# Fitting a nanobody to the helices and loops of interleukin-3

A surface that mixes charged, polar and oily side chains poses a chemical problem: a binder must cover the nonpolar patches without stripping water from charges it cannot pair. This site on interleukin-3 from the lar gibbon (Hylobates lar) was such a surface.

Target sequence: APMTQTTSLKTSWVNCSNMIDEIITHLKQPPLPLLDFNNLNGEDQDILMENNLRRPNLEAFNKAVKSLQNASAIESILKNLPPCLPMATAAPTRHPIRIKDGDWNEFRRKLKFYLKTLENEQAQQMTLSLEIS

Starting nanobody: QVQLVESGGGLVQPGGSLRLSCAASGRYFHVFAMNWVRQPPGKGLEWVSGISGRGGTRVYADSVEGRFTIIRDNDKKMVYLQMTSLKTEDTAVYYCAKDFGLGRDLLDDLWSEGQGTQVTVSS

A model of the two together, with the target as the first chain:
Amino acid sequence: APMTQTTSLKTSWVNCSNMIDEIITHLKQPPLPLLDFNNLNGEDQDILMENNLRRPNLEAFNKAVKSLQNASAIESILKNLPPCLPMATAAPTRHPIRIKDGDWNEFRRKLKFYLKTLENEQAQQMTLSLEIS
Amino acid sequence: QVQLVESGGGLVQPGGSLRLSCAASGRYFHVFAMNWVRQPPGKGLEWVSGISGRGGTRVYADSVEGRFTIIRDNDKKMVYLQMTSLKTEDTAVYYCAKDFGLGRDLLDDLWSEGQGTQVTVSS
Repeated sequence: APMTQTTSLKTSWVNCSNMIDEIITHLKQPPLPLLDFNNLNGEDQDILMENNLRRPNLEAFNKAVKSLQNASAIESILKNLPPCLPMATAAPTRHPIRIKDGDWNEFRRKLKFYLKTLENEQAQQMTLSLEIS
Repeated sequence: QVQLVESGGGLVQPGGSLRLSCAASGRYFHVFAMNWVRQPPGKGLEWVSGISGRGGTRVYADSVEGRFTIIRDNDKKMVYLQMTSLKTEDTAVYYCAKDFGLGRDLLDDLWSEGQGTQVTVSS
């Protein structure tokens, strides 16, 4: 029923939003000037927003996080993210995001963007579901 | 490749006018709210203006309200900042930035790609 589906979607969004917020809190340390942290070329942005690459991109982050010091909290939460990802509609036709091993600043810029776009997509889906129901 | 390019800056006298442009590319331009931020000499970033993805909401910092107008053209993937009644305190490097909402209170979620465009207001 629409009301049951809306309630379940709202609950899932809250859990996903909480995980995203927790990761982002970890990504902000140590502090960087904003233009150093939130500066990402558009090609990487397109890759990180591509729905059919969401799961391959998450695997790239899971691989990259293993080469980082003091990132075990992030790694733990990333493993719980797959239910928050949209279903792929086709096989990917391009490479997932590339992240240099051991590069904390590259890792966190790319992961923050990936997560914020995912959060925005979930918020938009929730709005549409409420309007329909 | 860079998908946001700022241009249109220059040297102008107080009271003058200038129009900044931000040329975008990429598949997701319309998803983003677009913002102008600026960095005055020797100071941190400050937010100037924002426009929602579909252009229905425009917001301005108090210091520029009534003097600046933000405009977007989603067909051409352009954002503009029309500046009038320019003051010396408007001197800064201006950056075009993406956001999922309007960044009027928090700069944390603004994403830039370009080198900015220099605006200098002096006699």

All structures here were computed rather than measured, as was every verdict on whether binding rose, fell or held steady. Each mutant was compared with its parent, the best design up to that point. Numbering is sequential along each chain and follows no antibody scheme.

## CDR1 and CDR2 along the target's last helix

The substitution G53->W was predicted to be far better than the starting design. Glycine, in the binder's CDR2, had made no steady contact, whereas tryptophan lay against target Q124 and L128, one helical turn apart. Its broad ring probably covered surface that glycine had left open. This mutant became the parent.

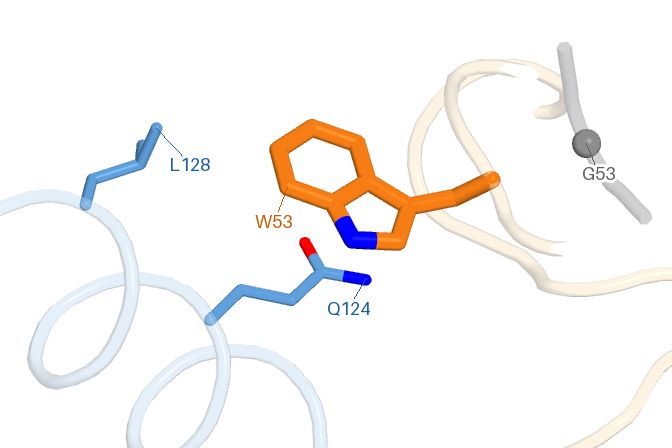
G53->W beside target Q124 and L128, with the old residue in gray, the new one in orange and the target's residues in blue. Here and below, any dashes link polar atoms that lie close in one sampled model; the discussion ignores those that don't recur across predictions.

After V31->K, the modelled interface was plausibly more stable. This CDR1 position kept its backbone hydrogen bonds to target N120 and Q124, and lysine also leaned on target M49. Lysine has a long hydrocarbon stem beneath its charge, so it may have reached a methionine that valine could not. K31 was carried forward with W53.

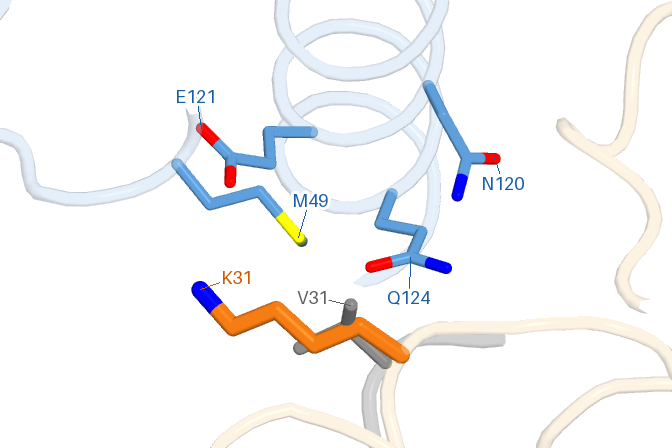
V31->K with target M49, N120, E121 and Q124.

## CDR3 and the target loop around N38

W111->N yielded a binder predicted to grip the target far less firmly than the parent. The tryptophan had nestled against target loop residues N38, N39 and L40 and helical residues R109 and F113. With asparagine, the complex could not be modelled reliably, so its contacts were unknown. A small polar amide presumably could not span loop and helix as the ring had, and W111 stayed.

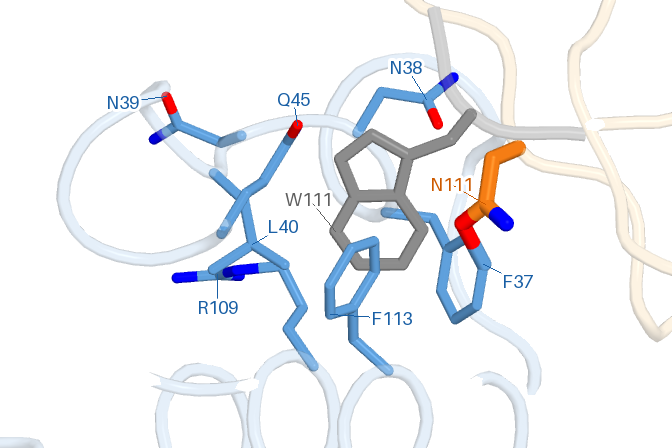
W111->N among target N38, N39, L40, R109 and F113.

## Arginines in CDR2 and CDR3

The modelled complex suggested that R54->H left binding about unchanged. Arginine had formed a salt bridge with target E131, while histidine found no lasting partner. That ion pair was apparently dispensable here, as can happen when water competes for both charges. With no gain, the parent kept R54.

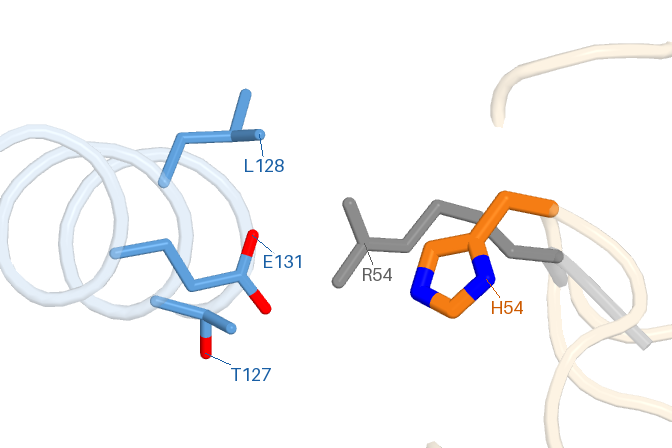
R54->H near target T127, L128 and E131.

Against the parent, R104->P was computed to be slightly better. Neither residue made steady contact with the target, and binder W111 lost its contact with target N39, so the contacts did not explain the gain. Proline restricts the backbone and might have steadied CDR3. P104 joined K31 and W53 in the new parent.

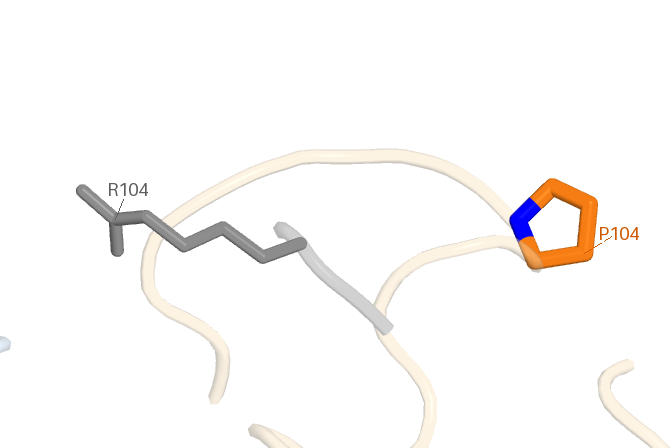
R104->P, with the old binder laid onto the new pose and no target residue close enough to draw.

## Either side of target F113

The predicted interface after F32->W was far less stable. Tryptophan touched the same target residues as phenylalanine: M49, F113 and T117. Its neighbours shifted, however. Despite some new contacts elsewhere, binder R27 let go of target D46, and binder F100 left target T117. The larger ring may have crowded a space that phenylalanine already filled, and F32 was retained.

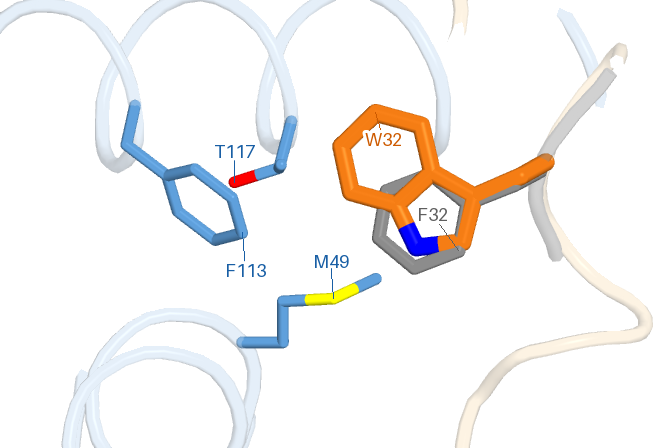
F32->W against target M49, F113 and T117.

W111->E gave a binder expected to hold the target far less firmly. The parent's ring had rested on target N38, L40, R109 and F113, and the mutant had no dependable modelled arrangement. Glutamate could in principle pair with target R109, but this result and the asparagine mutant together suggested a need for a large nonpolar surface. The parent was unchanged.

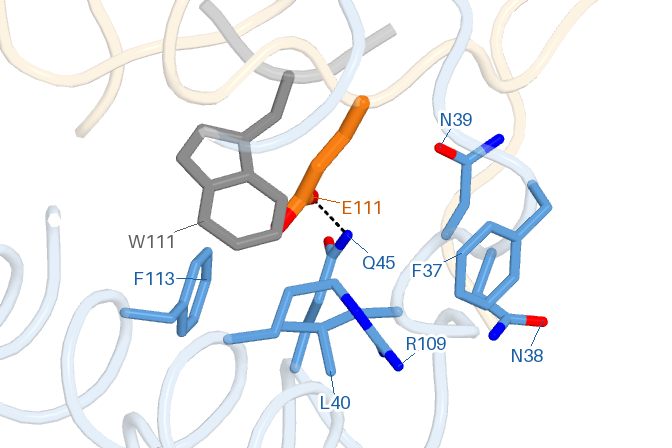
W111->E among target N38, L40, R109 and F113.

## Charge pairs at target K28 and E131

Modelling suggested that D108->Q loosened binding slightly. Aspartate had formed a salt bridge with target K28 and a backbone hydrogen bond with target K112. Neutral glutamine kept only the hydrogen bond, so the lost charge pair was a likely cause, although contacts between the binder's N-terminus and target G42 also rearranged. D108 stayed.

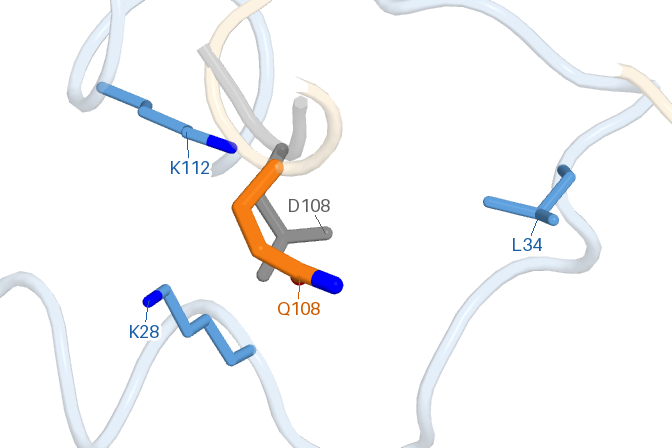
D108->Q with target K28, L34 and K112.

R54->N was predicted to be worse than the parent and was set aside. Asparagine gave up the salt bridge to target E131 and made no steady contact in its place. Histidine had lost that bridge without penalty in an earlier parent, so the bridge alone was an inadequate explanation. This mutant also lost the pairing of binder D108 with target K28 and the hydrogen bond from binder Q3 to target D46, which may have contributed.

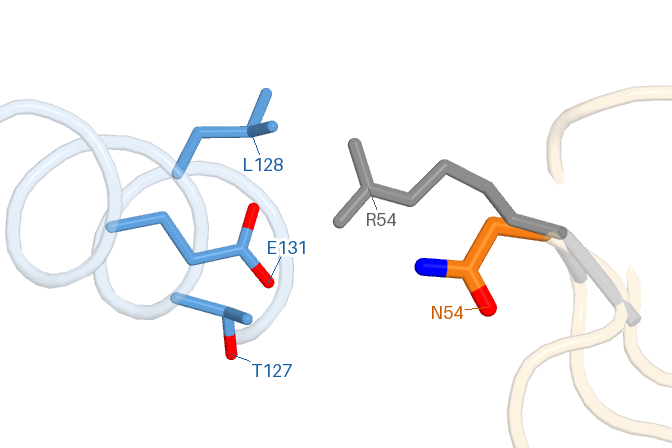
R54->N near target T127, L128 and E131.

## The helical surface at target Q124 and L128

With W53->G, the computed interface was far less stable. Restoring glycine removed the packing against target Q124 and L128 and left only a glancing contact with target E131. The result mirrored the opposite substitution, showing that the predicted benefit of tryptophan persisted alongside binder K31 and P104. W53 was kept.

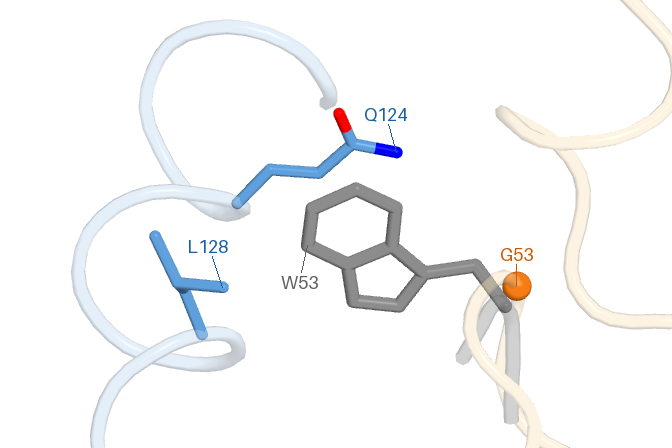
W53->G beside target Q124 and L128.

W53->S produced a binder predicted to grip less firmly than the parent, so it too was dropped. Serine merely grazed target Q124 and E131, and neighbouring binder R54 lost its salt bridge. New ion pairs, from binder R27 to target E50 and binder K31 to target E121, evidently did not compensate. Like glycine, serine was probably too small to cover target L128.

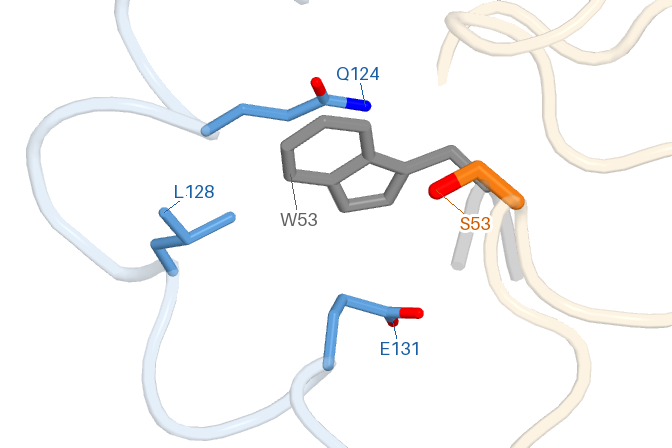
W53->S with target Q124, L128 and E131.

## CDR3 across the target's lysines and adjoining loop

The modelled complex indicated that D108->V loosened binding. Valine preserved the backbone hydrogen bond to target K112 but could not pair with target K28. The penalty was clearer than with glutamine, perhaps because a branched, oily side chain suited the neighbourhood of two lysines less well than a polar one. The parent stood.

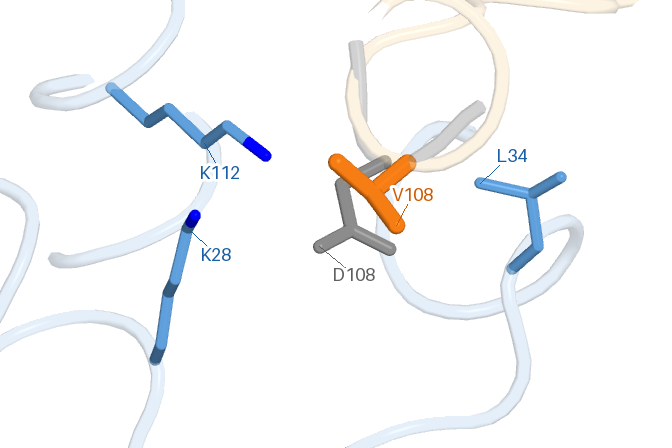
D108->V with target K28, L34 and K112.

D108->G came out slightly worse in the prediction and was not carried forward. The salt bridge to target K28 disappeared again, while the backbone bonded to target N38 as well as K112. Having no side chain seemed to cost less than having valine, possibly because glycine let the backbone adjust.

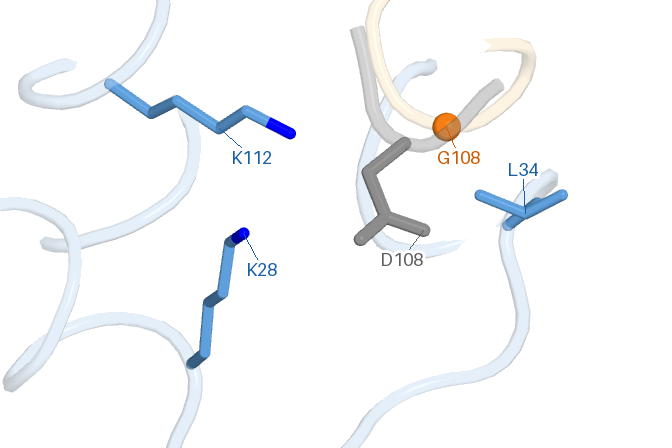
D108->G near target K28, L34 and K112.

After F100->Q, the modelled interface was far less stable. Phenylalanine had pressed against target F113, K116 and T117. Glutamine still reached the latter two and added a backbone hydrogen bond to target N120, but it no longer met F113. That bond was apparently a poor exchange for contact between aromatic rings, although lost hydrogen bonds to target D46 may also have mattered. F100 remained.

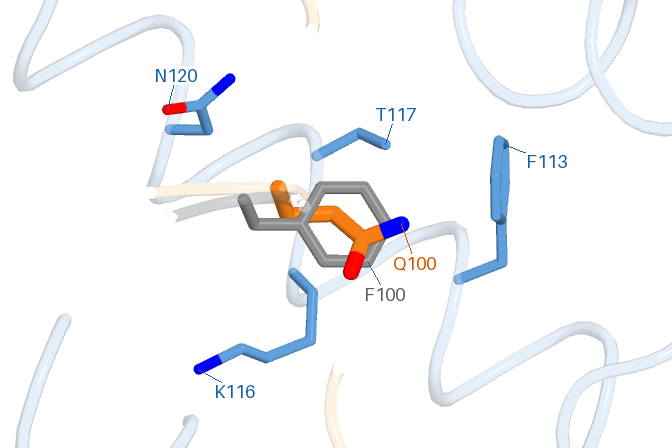
F100->Q with target F113, K116, T117 and N120.

L110->S yielded a binder whose predicted grip was probably weaker, and the parent kept leucine. The backbone hydrogen bond to target N38 gave way to faint contacts with target L35 and D36, and several binder contacts with target D46 were lost. A side chain can matter by positioning its own backbone, which may have been the role of leucine.

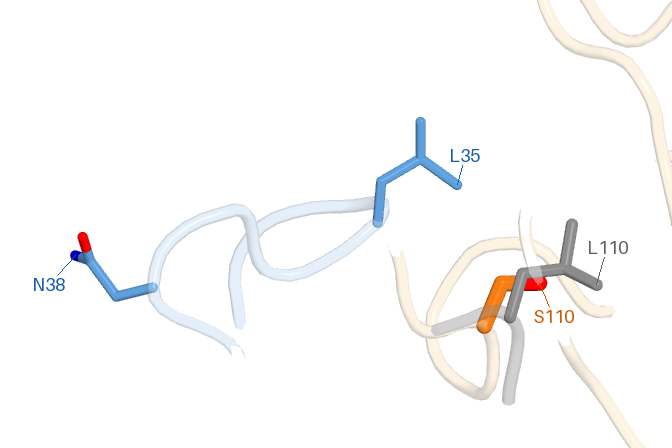
L110->S beside target L35 and N38.

The model suggested that D108->F loosened binding relative to the parent. The ring lay against target K28 and K112, and the backbone hydrogen bond survived, but the salt bridge did not. Added packing apparently could not replace the charge pair that every substitution here had removed. D108 was retained.

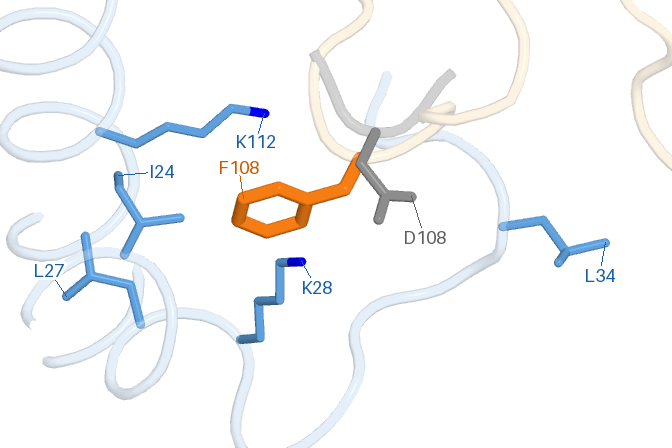
D108->F among target I24, L27, K28, L34 and K112.

## The interface as a whole

The best design of the series was V31->K/G53->W/R104->P. It was predicted to bind far better than the start, with moderate confidence in its modelled interface.

Final nanobody: QVQLVESGGGLVQPGGSLRLSCAASGRYFHKFAMNWVRQPPGKGLEWVSGISWRGGTRVYADSVEGRFTIIRDNDKKMVYLQMTSLKTEDTAVYYCAKDFGLGPDLLDDLWSEGQGTQVTVSS

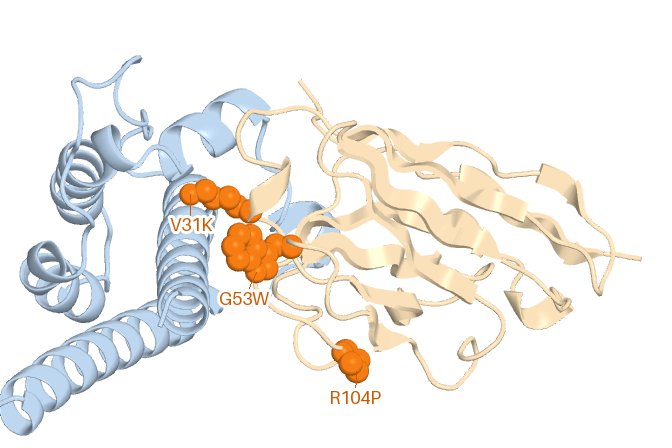
The whole final complex, with the target in pale blue, the binder in pale orange and the side chains that differ from the start as orange spheres.

The predictions favored a binder built around aromatic side chains of the appropriate size. Binder W111 spanned the target's N38 loop and the helix bearing F113, binder F32 and F100 shared target F113 and T117, and binder W53 covered target Q124 and L128. Around these rings, the models preferred lysine at binder position 31 to reach target M49, and aspartate at binder position 108 to pair with target K28. They slightly favored binder P104 and probably L110, while binder position 54 accepted arginine or histidine.

The predictions disfavored small or polar replacements for binder W53, F100 and W111, a larger ring at 32, asparagine at 54, and neutral residues at 108, especially hydrophobic ones. In these models, a ring helped where it covered open helical surface, but not where it replaced a smaller ring that already fitted or a charge that already had a partner.